Point mutations in a minibinder against GrpE

The target is the nucleotide exchange factor GrpE from Chitinophagaceae.

Target sequence: MQHTLAIINQVFEIKQKLEQDNLAGKFERNFNRLFSAFEEEGYTCNNPLGERYTDSRSDCTANIVGRESKNMMITQVIKPIIYQKENGALTLIQKGIVIVESK

Starting binder sequence: GLSEKQFKILLNELFEILKNLVKKFNPELKEVFREIYKKLRFIYEELYEGGFIDFKDLEEFEKFIEEFEN

Structure prediction before any mutation:
Amino acid sequence: MQHTLAIINQVFEIKQKLEQDNLAGKFERNFNRLFSAFEEEGYTCNNPLGERYTDSRSDCTANIVGRESKNMMITQVIKPIIYQKENGALTLIQKGIVIVESK
Amino acid sequence: GLSEKQFKILLNELFEILKNLVKKFNPELKEVFREIYKKLRFIYEELYEGGFIDFKDLEEFEKFIEEFEN
């Protein structure tokens, strides 16, 4: 598990870097297959980029930039949200690490 | 943990990404490749330390990267 999480996180970072440089479309099939391989082993990786952040969500650790407001949005994702499925049950095994900003 | 089948998929897809990046001779992509290369090296080291690949696999990866860096 510890090695698997580290690997998933690096694959996520590679995908993000390619997106930032407008190259992600060239590798869409590759990343779909990589994340499908993780899902076959029970690991679901969620990217919360662009979602609303509120104190009620427990799946992310937020780093706030600027002043707090009621309209906080996730503007950067440092680590994805990872669940592990075992016998039909999902367990949160890694909180997303995100940067949030007021909109 | 990951199964042997899933490690084969992981390695094949990572190699395809790397090969496609190396085929591009665009200077703008050199920095992108360097960052991705570091992350790929980390993945290979994790696989080796976990016992899923051997030293020959690490040598093949290093040889391939050496061609790109030079």

Every structure here, and every effect on binding, is a computational estimate rather than a measurement.

Trial 1 is G1S, at a terminal glycine that only grazes target Met1, Thr4, Glu41 and Tyr43. What follows for binding is a predicted impairment. The variant cannot be placed reliably on the target, and such faint contacts do not explain the loss. The starting design remains the incumbent, the design on which the next mutation is made.

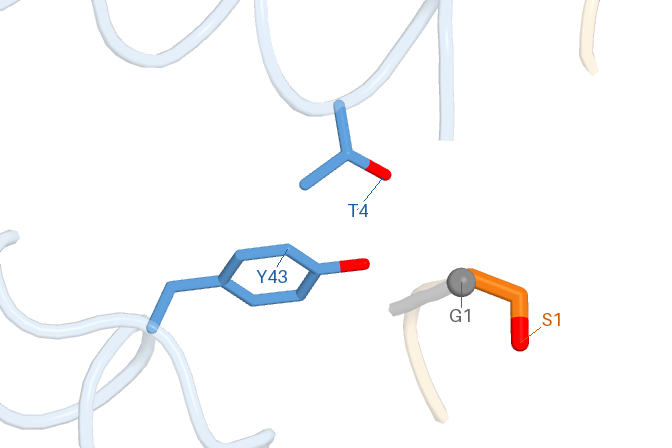
G1S near target Thr4 and Tyr43, with the old side chain gray, the new one orange and target residues blue. In every panel, a dashed line is a polar contact in that particular model; the text goes by what most predictions agree on, which may be fewer bonds.

Trial 2 is L47F, in the binder's second helix, where leucine rests against target Ile7. The mutation makes predicted binding much weaker and is dropped. No dependable binding geometry emerges. Both residues are hydrophobic, so the ring's bulk and shape are the likely trouble.

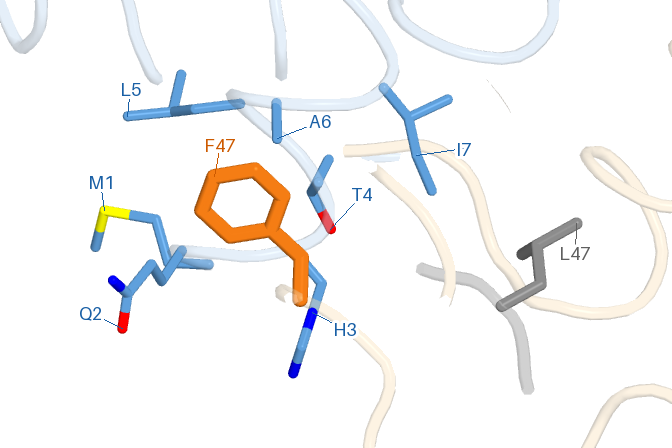
L47F laid onto the earlier design's pose, beside target Met1 through Ile7.

Trial 3 is L29I, at a second-helix leucine touching target Leu23. What it does, in the model, is reduce binding, so Leu29 stays. The new contacts are uncertain. Isoleucine branches closer to the backbone, which may suit the helix or the local packing less well.

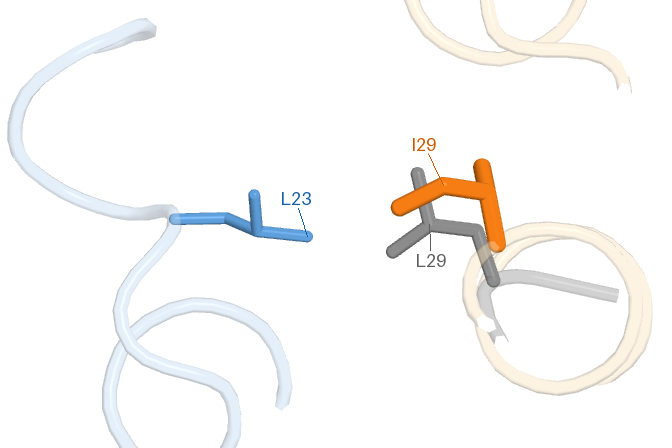
L29I beside target Leu23.

Trial 4 is F42E, replacing a second-helix ring that lies against target Ala6 and Gln10. As modeled, it appears to impair binding, and the incumbent stands. The variant's placement is unresolved. A flexible, charged side chain probably covers this patch less well than phenylalanine.

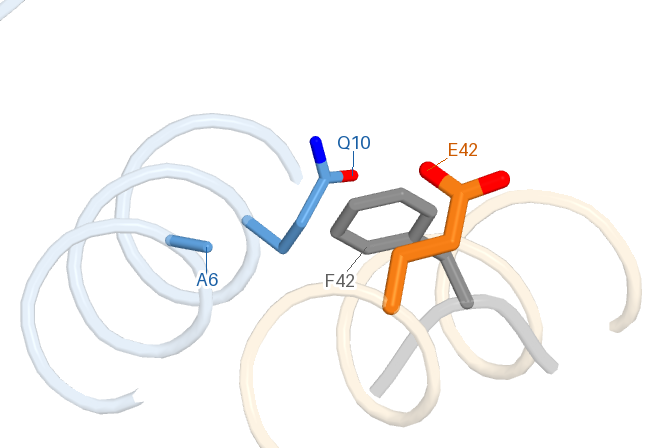
F42E superimposed on the earlier design's pose, with target Ala6 and Gln10.

Trial 5 changes the binder by L10R, where a first-helix leucine contacts target Ile7 and Leu34. What follows is a large predicted impairment, and the mutation is discarded. There is no trustworthy complex to inspect, but arginine would plausibly bury a charge among hydrophobic side chains.

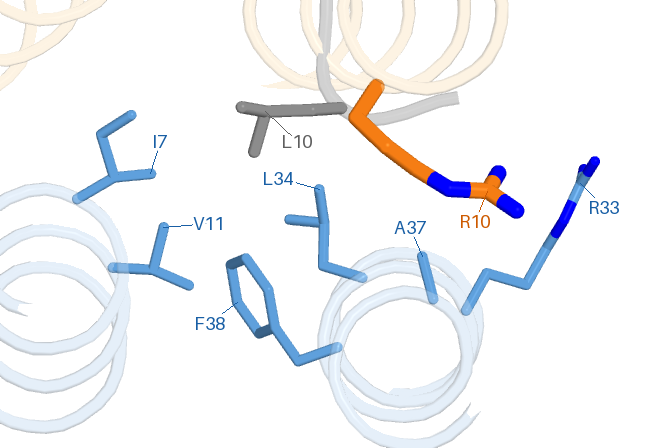
L10R among target Ile7, Val11, Leu34 and Phe38.

Trial 6 is L21Y, at a first-helix leucine that meets target Phe27. It makes computed binding weaker, so Leu21 is retained. Where tyrosine settles is unclear; its larger ring and polar hydroxyl may fit poorly beside the target's ring.

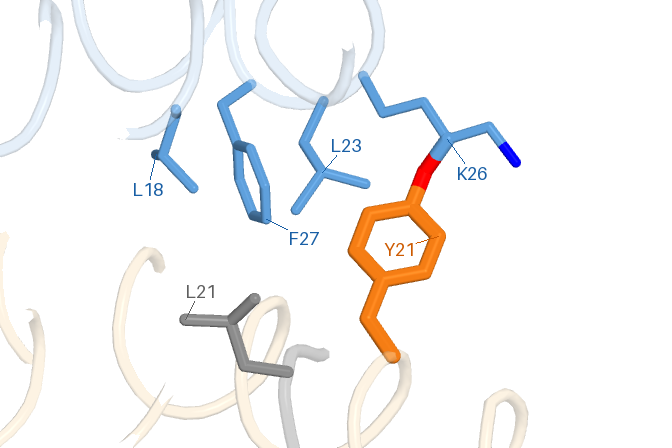
L21Y with target Leu18, Leu23, Lys26 and Phe27.

Trial 7 is F42H, again at the phenylalanine covering target Ala6 and Gln10. What it does is sharply reduce predicted binding, and Phe42 stays. The model finds no convincing arrangement. Since glutamate also loses here, the position seems to favor a large nonpolar surface, which a small polar ring does not supply.

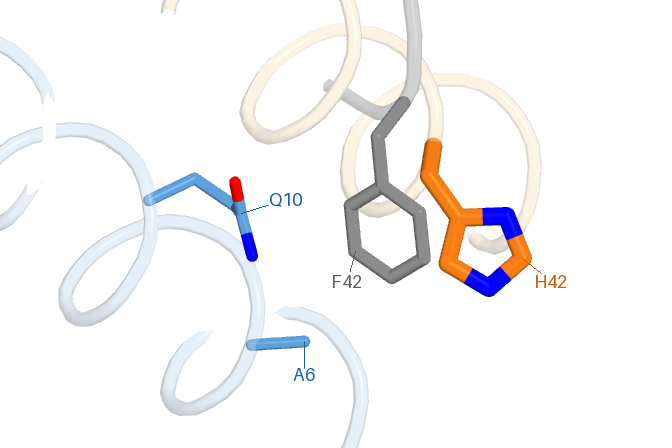
F42H laid onto the earlier design's pose, next to target Ala6 and Gln10.

Trial 8 is N20Q, lengthening a first-helix asparagine that sits against target Phe27. In the model it appears to impair binding and is set aside. The resulting contacts cannot be assigned. Because the amide is preserved, the added length or flexibility is the probable cost.

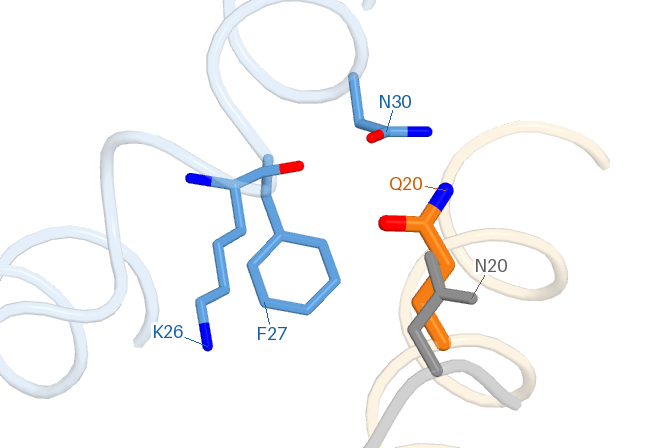
N20Q near target Lys26, Phe27 and Asn30.

Trial 9 changes the binder by V32A, at a second-helix valine touching target Lys17 and Asp21. A large predicted impairment follows, leaving the incumbent in place. The variant has no well-defined docking position. Removing valine's methyl groups probably leaves a gap in the packing.

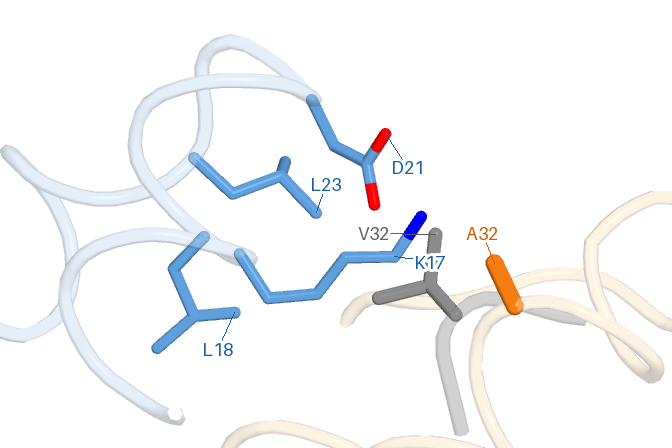
V32A with target Lys17, Leu18, Asp21 and Leu23.

Trial 10 is L10T, at the leucine facing target Ile7 and Leu34. It makes predicted binding weaker and is not kept. Its fit on the target is uncertain. Threonine is smaller and more polar, and together with the heavier loss from arginine, this suggests a need for a substantial hydrophobic side chain.

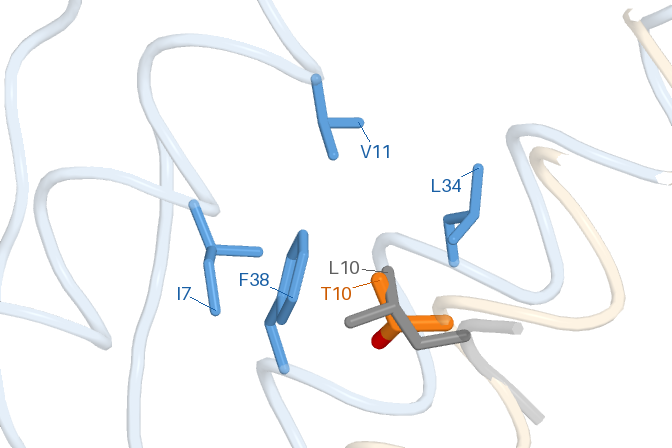
L10T among target Ile7, Val11, Leu34 and Phe38.

Trial 11 is E16S, at a first-helix glutamate that forms a salt bridge with target Arg29 and a hydrogen bond with target Asn30. What it does is greatly reduce computed binding, so Glu16 remains. No reliable pose results. Serine lacks the charge, and probably the reach, to keep these interactions.

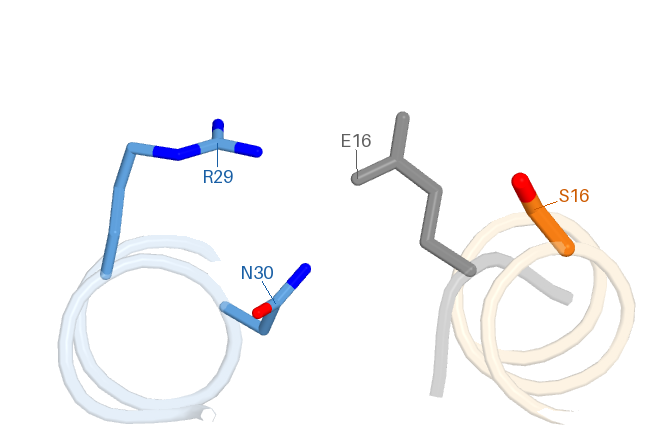
E16S superimposed on the earlier design's pose, with target Arg29 and Asn30.

Trial 12 is Q6N, shortening a first-helix glutamine that lies against target Ala37, Glu40 and Glu41. As modeled, it appears to enhance binding, and this variant becomes the incumbent. Asn6 still touches target Ala37 and Glu41 and adds a hydrogen bond to the latter, so the shorter amide may be better positioned. The gain comes even though binder Leu10 leaves target Ile7 and binder Glu16 loses its links to target Arg29 and Asn30.

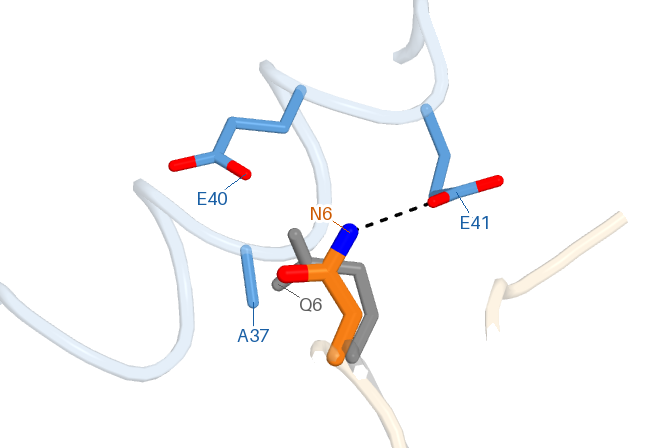
Q6N beside target Ala37, Glu40 and Glu41.

Trial 13 changes the binder by K39E, reversing the charge of a second-helix lysine that touches target Glu13 and Ile14 and forms a salt bridge with that glutamate. What follows is a large predicted enhancement, and the incumbent now carries Q6N and K39E. The binder shifts on the target. Glu39 hydrogen-bonds to target His3 and rests against target Ala6 and Ile7. Binder Lys5 gains a salt bridge with target Glu40, binder Glu16 recovers its links to target Arg29 and Asn30, and binder Lys24 no longer sits near the like charge of target Lys26. Meanwhile, binder Val32 and Ile36 part from target Asp21 and Leu18, respectively. The benefit probably comes from this whole rearrangement as much as from the glutamate's own contacts.

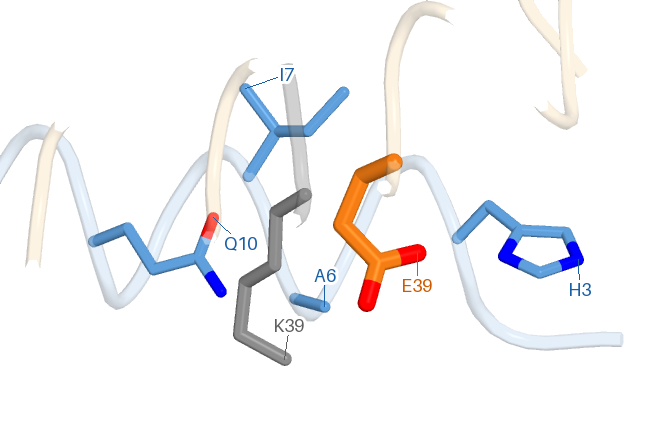
K39E with the old binder laid onto the new pose, showing target His3, Ala6, Ile7 and Gln10.

Trial 14 is E13N, in the first helix. The binder's Glu13 hydrogen-bonds to target Asn30, lies against target Arg33 and Leu34, and pairs its charge with that arginine. The mutation makes predicted binding much weaker and is dropped. The complex is too uncertain to read, but a shorter, neutral amide cannot keep the salt bridge, which likely matters.

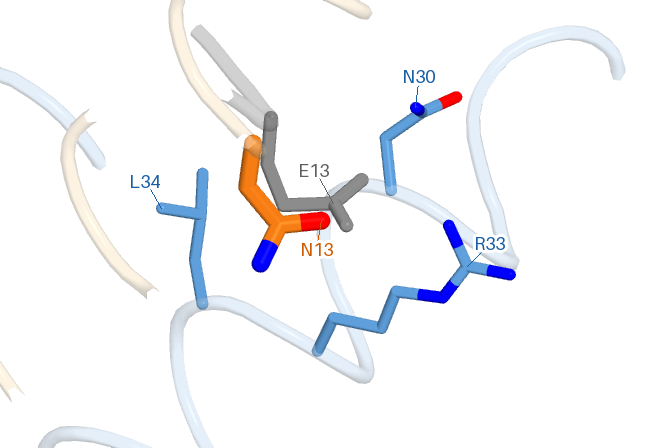
Binder mutation E13N near target Asn30, Arg33 and Leu34.

Trial 15 is E39D, shortening the glutamate that engages target His3, Ala6 and Ile7. What it does is sharply reduce modeled binding, so Glu39 stays. The binder moves again. Asp39 hydrogen-bonds to target Gln10, touches target Ile14 and forms a salt bridge with target Lys17, but lies close to the negative charge of target Glu13. Some packing is gained, including binder Leu10 against target Ile7 and binder Val32 against target Asp21. However, binder Lys5, Leu10 and Leu14 lose target Glu40, Phe38 and Leu34, respectively. Negative charge alone seems insufficient, and glutamate's extra reach may be what supports the incumbent's arrangement.

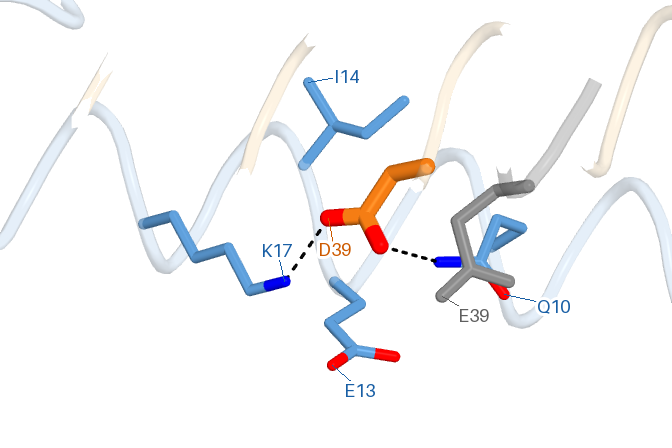
E39D with the old binder laid onto the new pose, showing target Gln10, Glu13, Ile14 and Lys17.

Trial 16 is L2Y, in the binder's opening loop, where leucine touches target Glu41. In the model it appears to impair binding severely, and the incumbent is unchanged. The variant cannot be positioned with confidence. A bulky ring may disturb the neighboring hydrogen bonds to that glutamate.

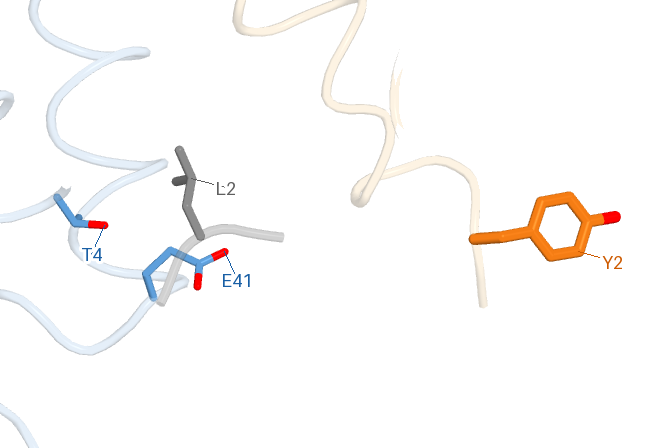
L2Y laid onto the earlier design's pose, near target Thr4 and Glu41.

Trial 17 changes the binder by K24I, at a lysine in the loop between the helices that just brushes target Leu23. A large predicted impairment follows, and Lys24 is retained. Ile24 settles against target Lys26 and Phe27 as the binder repositions, and contacts form elsewhere, such as binder Ile36 with target Leu18. But binder Leu10 and Leu14 lose target Phe38 and Leu34, respectively, and the backbone hydrogen bond between binder Asn20 and target Lys26 disappears. The added packing seems a poor trade for those first-helix contacts.

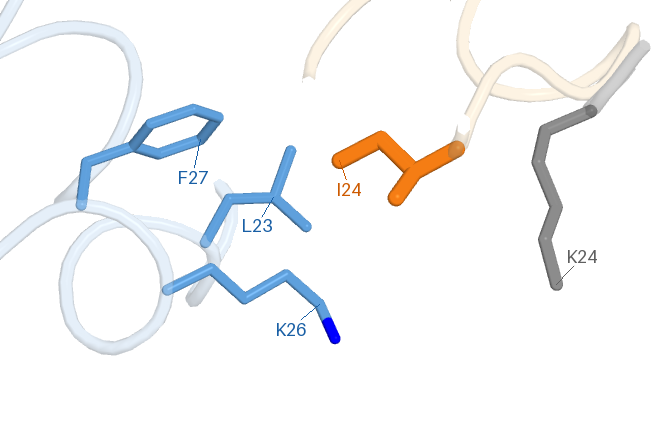
K24I with the old binder laid onto the new pose, showing target Leu23, Lys26 and Phe27.

Trial 18 is L14N, at a first-helix leucine resting on target Leu34. It makes computed binding much weaker and is discarded. No credible placement is found. Asparagine probably gives up hydrophobic contact and may also destabilize the helix.

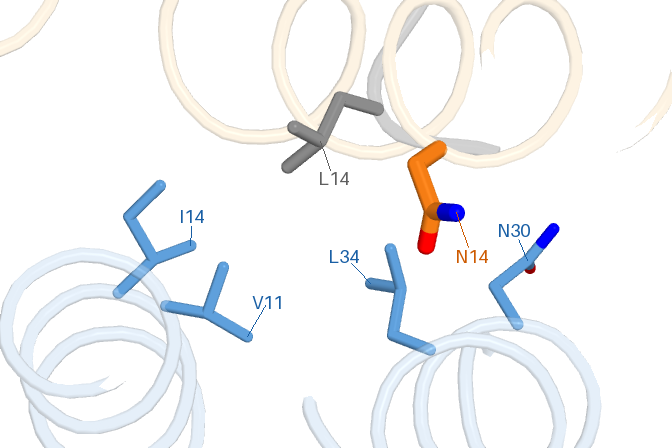
L14N among target Val11, Ile14, Asn30 and Leu34.

The best design overall carries Q6N and K39E. It is predicted to bind far better than the start, with a confidently modeled interface.

Final binder sequence: GLSEKNFKILLNELFEILKNLVKKFNPELKEVFREIYKELRFIYEELYEGGFIDFKDLEEFEKFIEEFEN

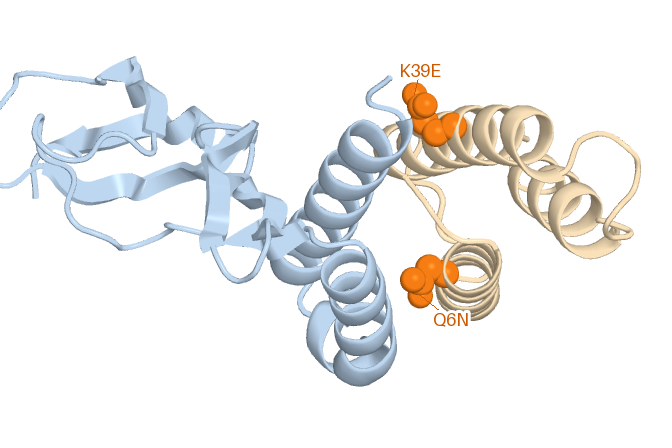
The whole final complex, with the target pale blue, the binder pale orange and the side chains changed by Q6N and K39E as orange spheres.

The predictions favor a first helix that presents aliphatic side chains, Leu10, Leu14, Ile17 and Leu21, to the hydrophobic surface formed by target Leu18, Phe27, Phe31, Leu34 and Phe38. Polar partners line its edge. Binder Glu13 and Glu16 meet target Arg33, Arg29 and Asn30, binder Ser3 and Asn6 hydrogen-bond to target Glu41, and binder Lys5 pairs with target Glu40. At binder positions 6 and 20, asparagine is favored over the longer glutamine.

On the second helix, the predictions favor glutamate at position 39, reaching target His3, over either lysine or aspartate. In that arrangement binder Leu29, Val32, Phe33 and Ile36 gather around target Ile14, binder Glu28 pairs with target Lys17, binder Leu40 covers target Ile7, and binder Phe42 and Ile43 meet target His3.

The computed results argue against polar replacements at binder positions 10, 14 and 42, aromatic rings in place of leucine at 2, 21 and 47, and loss of the glutamates at 13 and 16. Serine at 1, isoleucine at 24 or 29 and alanine at 32 are also disfavored, although several of these preferences come only from the starting arrangement. New local contacts are not enough in themselves: in both variants where they come at the expense of packing against target Leu34 and Phe38, predicted binding falls sharply.